# Tuning a minibinder against PYRAB09690

The target is the uncharacterized HTH-type transcriptional regulator PYRAB09690 from Pyrococcus abyssi.

Target sequence: MTNASLDDLDRAILKLLKKDARLTIAEISNQLKKPESTVHFRIKKLQERGIIEKYTIIVGEPIKPRKLALVVLEIDMPIIEDFLERYIEYVTKTLSGFSEVLFVAKSGKEKIVALVGGESEESLLKFIEDNIESIPTLRNVMVFPISEIKKGDEIAGFLAEV

Starting binder sequence: DEDEDEEAERSPRARRLYRRLGRLLQALDRADSREEKEARLERIRRFMEAHAPELAGPFKPFFADMIDELDRRIRQ

The two are predicted to dock like this:
């Protein structure tokens, strides 16, 4: 049991910074009704512990793609087990090279999940057809164009490459 | 349009050819003797040569390297 727990003040500071990382110590102190020295110390401790890992930005248009699709690939290659794993790795590496592919993950032994972005539904679906559906030995490709994000709409602007 | 039909036929053909390659590799893996393994590996090489244009693309190097590694395993 090596977990140093977060207390209510730590969590409150994190919540404020998650919404606006440019808040000053004074602004956080005023909102939480805690001394500035206390807030300052807590932020330093959160950084030292790696709870605050880094500060970054979420980009908007035109860097952020306007359309997204979730893609699930199922590989159907009856090959020797160690080559199946190597092939999955090769496919994920190939997909990771596309700036249109925002996220790639393995799922189980034979599945790959990706989030793909584009400027229009037409260009997005064309990219998927040309570069993903063309991958050899697919048993199935499921493409889910996203019509509306209900939670986490920052994801594309967080993941987008510059 | 013939250009669209040609591309569509080429894509499904490449997929069928890679499935055949997979079955040939599985047969090689199941072979019990060195002589049988060598014969099945030679069949795979001939298959790759015969269909080289249809198998062209970013994935051909993966399968070529795999076949070379399997050859080394058999000869060792």
């Amino acid at each position: 049991m090596t977990n140093a727990s977060l207390d209510d003040l730590d969590r409150a500071i994190l919540k404020l910074l998650k919404k606006d990382a440019r808040l000053t110590i004074a602004e956080i102190s005023n909102q939480l009704k805690k001394p500035e020295s206390t807030v300052h110390f807590r932020i330093k401790k959160l950084q030292e512990r790696g709870i605050i890992e880094k500060y970054t930005i979420i980009v908007g248009e035109p860097i952020k793609p306007r359309k997204l699709a979730l893609v699930v690939l199922e590989i159907d290659m009856p090959i020797i087990e160690d080559f199946l794993e190597r092939y999955i790795e090769y496919v994920t590496k190939t997909l990771s090279g596309f700036s249109e592919v925002l996220f790639v993950a393995k799922s189980g032994k034979e599945k790959i999940v990706a989030l793909v972005g584009g400027e229009s539904e037409e260009s997005l679906l064309k990219f998927i057809e040309d570069n993903i559906e063309s991958i050899p030995t697919l048993r199935n490709v499921m493409v889910f164009p996203i019509s509306e994000i209900k939670k986490g709409d920052e994801i594309a602007g967080f993941l987008a490459e510059v | 349009d013939e250009d669209e039909d040609e591309e569509a036929e080429r894509s499904p053909r490449a997929r069928r050819l890679y499935r055949r390659l997979g079955r040939l590799l599985q047969a090689l893996d199941r072979a019990d003797s060195r002589e049988e393994k060598e014969a099945r590996l030679e069949r795979i090489r001939r298959f790759m040569e015969a269909h080289a244009p249809e198998l062209a693309g970013p994935f051909k190097p993966f399968f070529a390297d795999m076949i070379d590694e399997l050859d080394r395993r058999i000869r060792q």

Every structure and every shift in binding described here is a computed prediction, not a measurement.

## 1. Tyr18Ile, Phe59Tyr, Phe62Trp

Will the target be bound less tightly after these three changes to the binder?

Prediction: Yes, less tightly. The starting design remains the incumbent, the best so far and the basis for the next mutant.

Binder Tyr18 touches target Pro136, and Ile18 adds Ser134 and Ile135. Tyr59 keeps the same target neighbours as Phe59. Binder Phe62 lies against Arg86, Tyr87 and Tyr90 on a target helix, and the larger Trp62 also reaches Met77 and Phe83. These added contacts do not explain the setback.

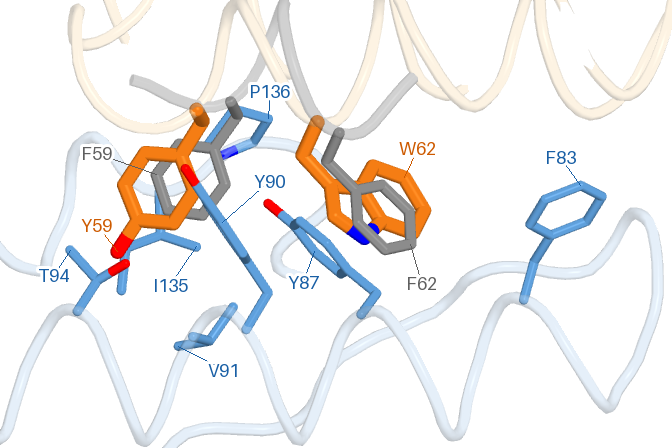
Phe59Tyr and Phe62Trp, with old side chains in gray, new ones in orange and target residues, including Phe83, Tyr87 and Tyr90, in blue. Each close-up shows one of several predicted models, with close polar atoms joined by dashes; a bond that most other predictions lack is treated as absent in the text.

## 2. Phe62Trp, Glu69Tyr, Arg73Trp

Is the effect of these changes on affinity positive, negative, or null?

Prediction: Strongly negative. The incumbent stays.

All three positions lie on binder helix 4. In the incumbent, Glu69 and Arg73 form salt bridges with target Arg86 and Asp82, respectively. The mutant cannot be placed reliably on the target, so its contacts are unknown. Trading both charges for bulky rings may sacrifice the bridges and crowd the interface.

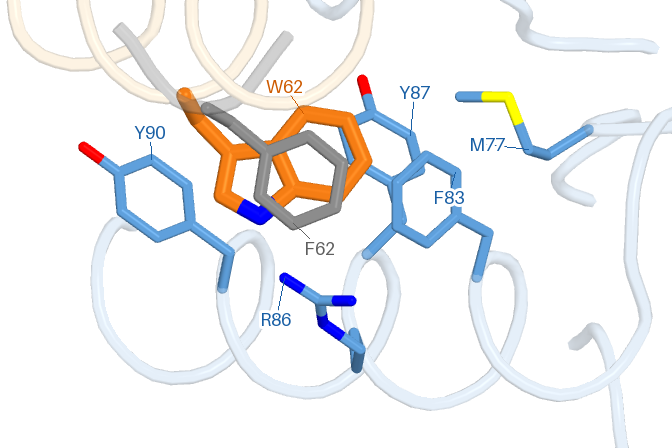
Phe62Trp with target Met77, Phe83, Arg86, Tyr87 and Tyr90.

## 3. Gly22Tyr, Gln26Val, Phe59Tyr

Would the binder bind better or worse after these changes?

Prediction: Better. This mutant becomes the incumbent.

On binder helix 2, Gly22 only grazes target Pro78 and Ile79. Tyr22 hydrogen-bonds to target Asp76 and rests against Met77, Pro78 and Thr137, plausibly filling space that glycine leaves empty. Binder Val26, like the glutamine before it, hardly reaches Pro78, and position 59 keeps its contacts. Tyr22 is therefore the likeliest contributor, though it is not tested alone.

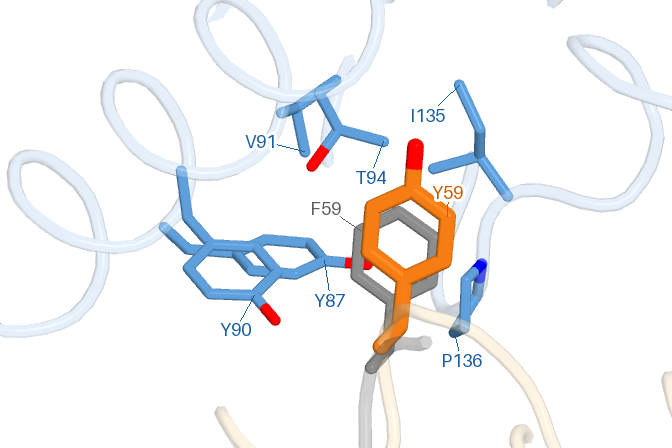
Phe59Tyr among target Tyr87, Tyr90, Val91, Thr94, Ile135 and Pro136.

## 4. Glu6His, Tyr18Leu, Phe62Thr, Glu69Phe

What is the verdict on these four changes?

Prediction: Highly detrimental. The incumbent is kept.

No trustworthy arrangement of the complex emerges. In the incumbent, Glu6 has no lasting target contact, while the other three residues do. Threonine is probably too small and polar to replace Phe62 against target Tyr87 and Tyr90, and Phe69 cannot form a salt bridge with target Arg86. Either loss could matter.

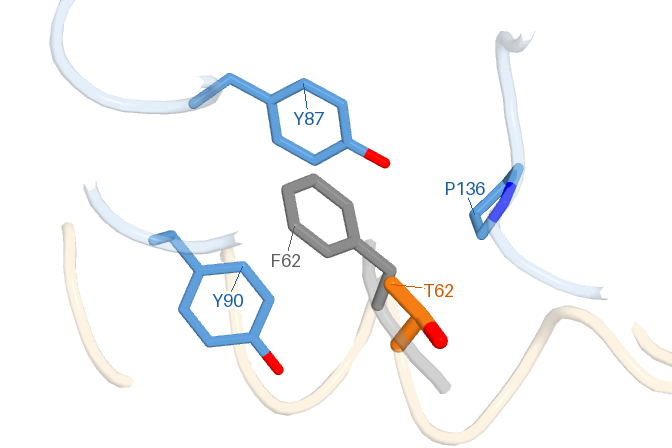
Phe62Thr near target Tyr87, Tyr90 and Pro136, with the old binder overlaid on the new pose.

## 5. Arg10Tyr, Pro58Gln

If this mutant were made, would it lose grip on the target?

Prediction: Yes, its grip would loosen. Neither change is kept.

Both sit in binder loops. Tyr10 gains a hydrogen bond to target Asp130, where arginine had no stable partner. Gln58 retains proline's backbone hydrogen bond to target Tyr90 and also touches Thr94. Elsewhere, binder Glu69 loses its salt bridge, and Asp29 and Met66 lose contact with target Ile80 and Met77. Those losses, or the loss of proline's rigidity, may outweigh the gains.

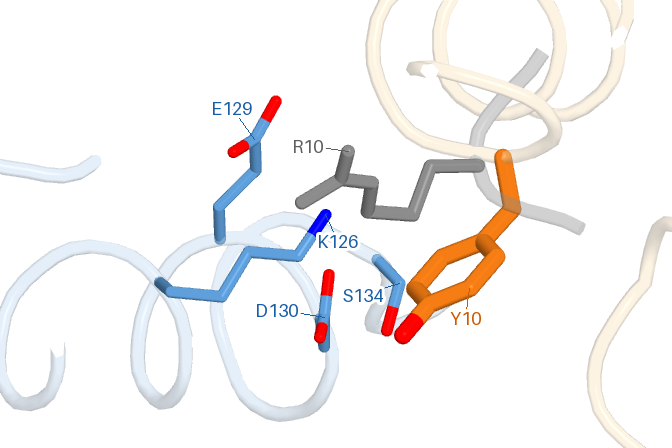
Arg10Tyr with target Lys126, Glu129, Asp130 and Ser134.

## 6. Arg10Tyr, Phe62Met, Arg73Ile

Is this mutant a worse binder than the incumbent?

Prediction: Yes, it binds far worse and is set aside.

The binder shifts on the target. Tyr10 hydrogen-bonds to the backbone of target Ser134, and Met62 keeps phenylalanine's target neighbours while adding Phe83. Ile73 touches target Ile80 but gives up arginine's bridge to Asp82 and its contact with Phe83. Binder Tyr22 and Tyr59 also lose some packing. The ring at 62 or the charge at 73 may help hold the binder in register.

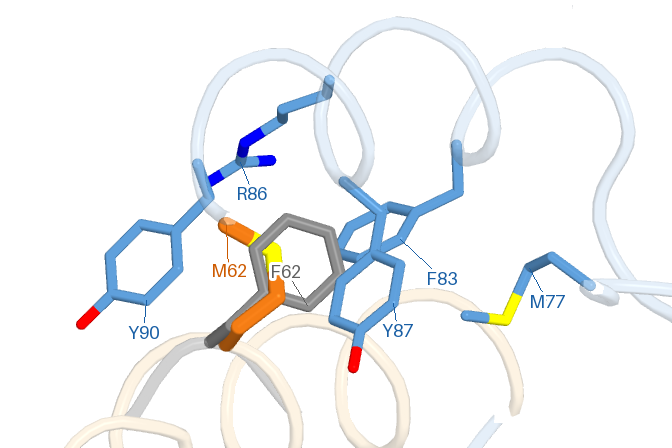
Phe62Met with target Met77, Phe83, Arg86, Tyr87 and Tyr90.

## 7. Val26Ala, Leu41Ile, Tyr59Phe

Will the target be held less tightly after these changes?

Prediction: No, about equally tightly. The incumbent stays.

Binder Ala26 settles against target Pro78, while position 41, on helix 3, stays out of the interface. Phe59 occupies the same largely hydrophobic patch as Tyr59, so the hydroxyl appears dispensable. Since positions 26 and 59 change at no evident net cost, the case for Tyr22 in mutant 3 grows stronger.

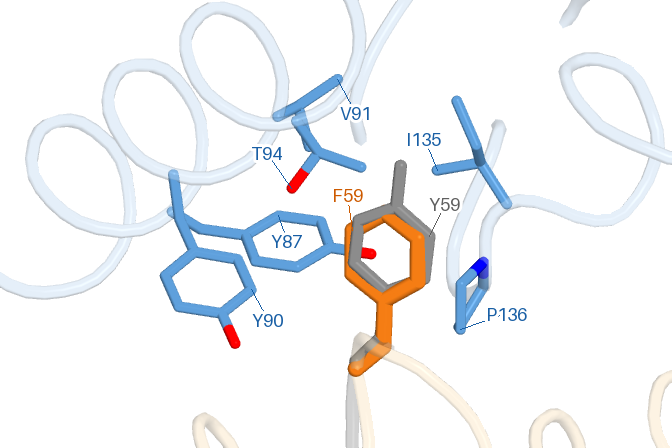
Tyr59Phe among target Tyr87, Tyr90, Val91, Thr94, Ile135 and Pro136.

## 8. Arg10Asp, Pro61Trp, Glu69Met, Arg73Leu

Do these changes have a positive, negative, or null effect on affinity?

Prediction: Negative. None is carried forward.

Binder Asp10 and Trp61 only skim the target. Met69 lies against target Phe83 and Arg86 but has no charge to offer, and Leu73 makes no lasting contact. Both salt bridges are gone, suggesting that hydrophobic side chains are poor substitutes beside the target's charged Asp82 and Arg86.

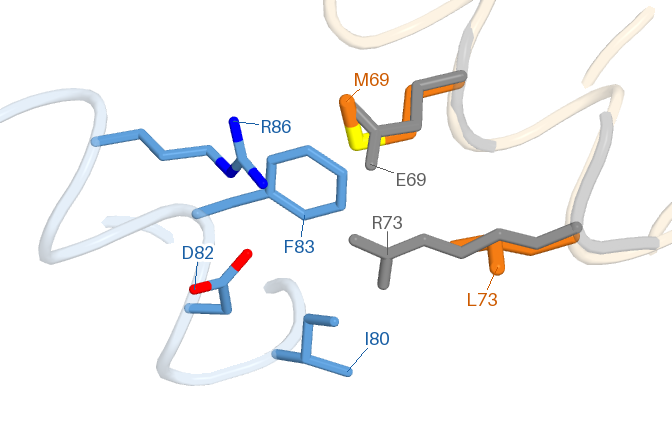
Glu69Met and Arg73Leu with target Ile80, Asp82, Phe83 and Arg86.

## 9. Tyr22Leu, Asp29Ala, Glu69Tyr

Would binding be better or worse with these changes?

Prediction: Worse, apparently. The incumbent holds.

Binder Leu22 still meets target Met77, Pro78 and Thr137, but cannot hydrogen-bond to Asp76. The short Ala29 nearly loses touch with target Ile80. Tyr69 contacts target Glu81 and Phe83, without the bridge to Arg86. Losing these polar interactions is a plausible cause, although their effects cannot be separated.

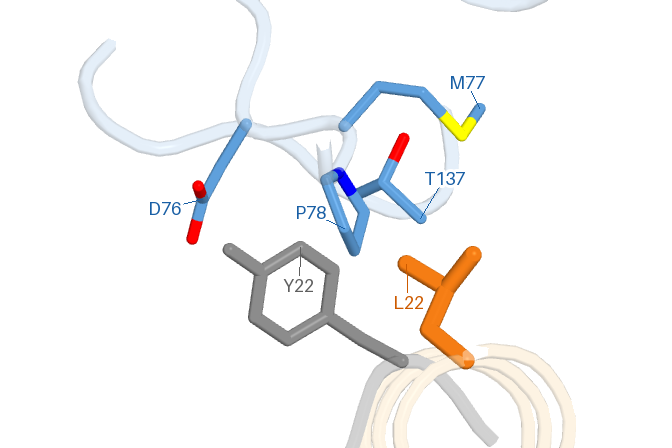
Tyr22Leu with target Asp76, Met77, Pro78 and Thr137.

## 10. Ser11Arg, Arg13Thr

What is the verdict on this pair?

Prediction: Beneficial. Both changes enter the new incumbent.

Neither of these binder loop positions has a steady target contact, before or after. Nearby, binder Arg15 gains a hydrogen bond to the backbone of target Glu133. The altered loop may help position Arg15, but that bond also appears in mutant 9, so the contacts give at most a partial explanation.

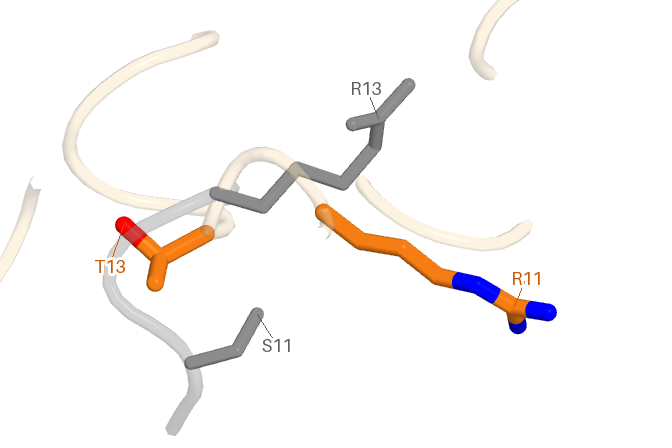
Ser11Arg and Arg13Thr, with the old binder overlaid on the new pose and no target residue close enough to draw.

## 11. Tyr22His, Phe63Tyr, Met66Leu

Would a binder carrying these changes lose grip on the target?

Prediction: Yes, its grip would loosen. The incumbent stays.

Binder His22 touches target Ile79 and Thr137 but lacks the hydrogen bond to Asp76. On binder helix 4, Tyr63 keeps target Tyr87 and Pro136 while losing Met77 and Thr137, perhaps because its hydroxyl fits poorly. Leu66, like methionine, meets target Phe83. Binder Glu69 also loses its salt bridge, leaving several possible causes.

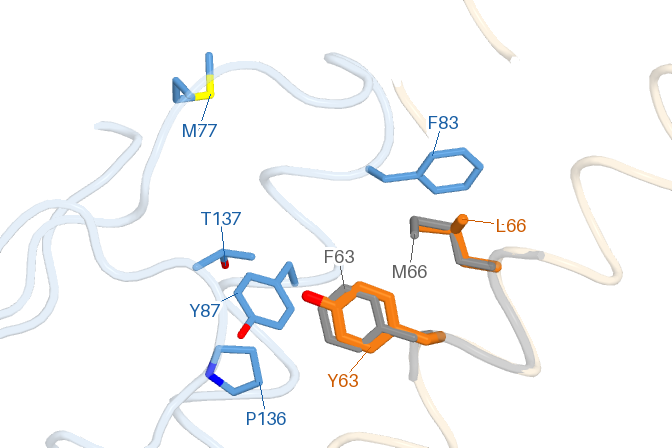
Phe63Tyr and Met66Leu with target Met77, Phe83, Tyr87, Pro136 and Thr137.

## 12. Leu41Val, Leu55Met, Lys60Phe

Do these changes make a worse binder than the incumbent?

Prediction: No, it binds about the same. The incumbent is retained.

None of these positions engages the target consistently with either side chain. Elsewhere, binder Val26 and Met66 pick up target Ile79 and Ile80, while binder Leu70 and Arg73 slip off target Phe83. The gains and losses may cancel.

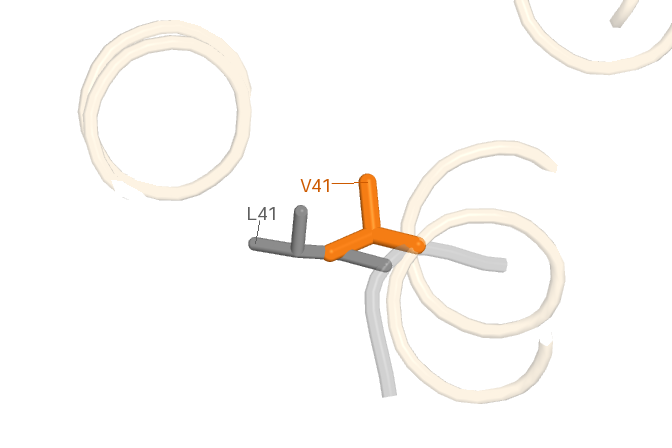
Leu41Val, with no target residue near enough to draw.

## 13. Leu24Met, Asp29Asn, Lys60Tyr, Leu70Ile

Will the target be bound less tightly after these four changes?

Prediction: No, slightly more tightly. This mutant becomes the incumbent.

On binder helix 2, Asn29 keeps aspartate's contact with target Ile79 and adds both packing and a backbone hydrogen bond with Pro78. Unlike a carboxylate, its amide can donate to a backbone carbonyl, which may explain the small gain, though the change is not isolated. Binder Ile70 meets target Phe83 as leucine does, and positions 24 and 60 remain out of steady contact.

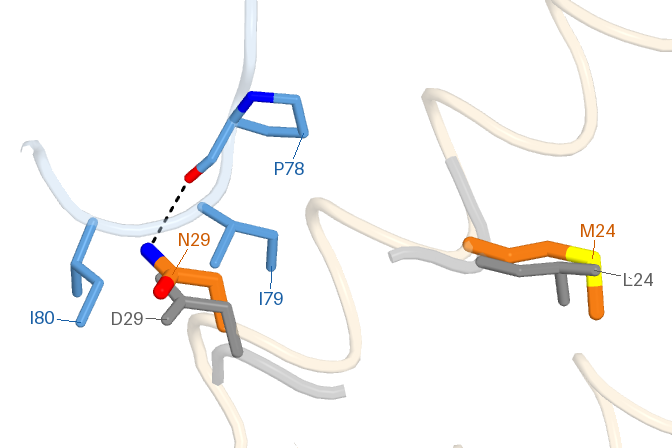
Asp29Asn and Leu24Met with target Pro78, Ile79 and Ile80.

## 14. Pro61Leu, Ile70Thr

Is this pair's effect on affinity positive, negative, or null?

Prediction: Negative. The incumbent stays.

Binder Leu61 loses proline's faint contact with target Tyr90. The smaller, more polar Thr70 leaves target Phe83 for Ile80, and binder Leu25 and Val26 come away from target Pro78. Phe83 probably prefers a hydrophobic partner at 70, though replacing the proline could also alter helix 4.

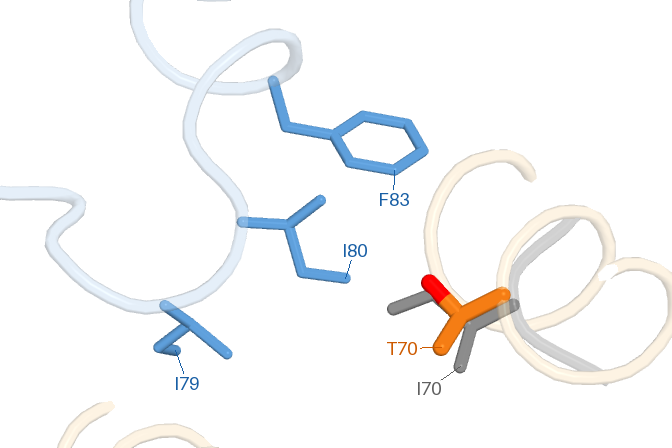
Ile70Thr with target Ile79, Ile80 and Phe83.

## What this target wants from a binder

The best design overall is mutant 13, predicted to bind far better than the start. It carries Ser11Arg, Arg13Thr, Gly22Tyr, Leu24Met, Gln26Val, Asp29Asn, Phe59Tyr, Lys60Tyr and Leu70Ile.

Final sequence: DEDEDEEAERRPTARRLYRRLYRMLVALNRADSREEKEARLERIRRFMEAHAPELAGPYYPFFADMIDEIDRRIRQ

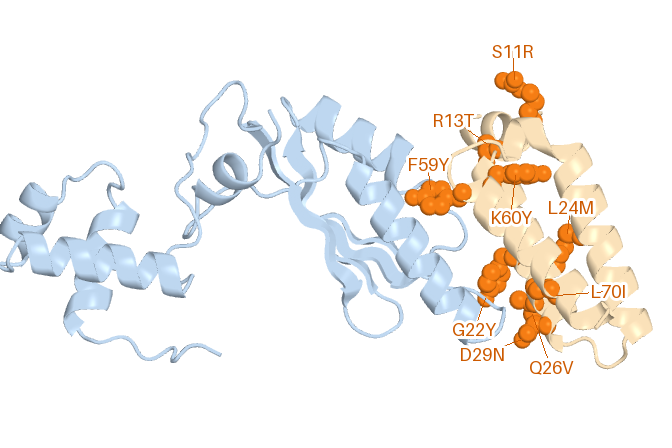
The final complex, with the target in pale blue, the binder in pale orange and side chains that differ from the start as orange spheres.

On binder helix 4, the predictions favor an aromatic cluster around target Tyr87, Tyr90 and Pro136: phenylalanine or tyrosine at 59, and phenylalanine at 62 and 63. Further along, they favor hydrophobic cover for target Phe83, from Met66 and leucine or isoleucine at 70, with binder Glu69 and Arg73 pairing with target Arg86 and Asp82.

On helix 2, they favor side chains that both pack and donate hydrogen bonds: Tyr22 to target Asp76, and Asn29 to the backbone of target Pro78. The binder loop with Arg11 and Thr13 seems to help indirectly.

The predictions disfavor mutants that replace Phe62 or Tyr22, remove the charge at 69 or 73, or put a hydroxyl at 63 or 70. Each of those changes is tested alongside others, so these preferences remain inferences.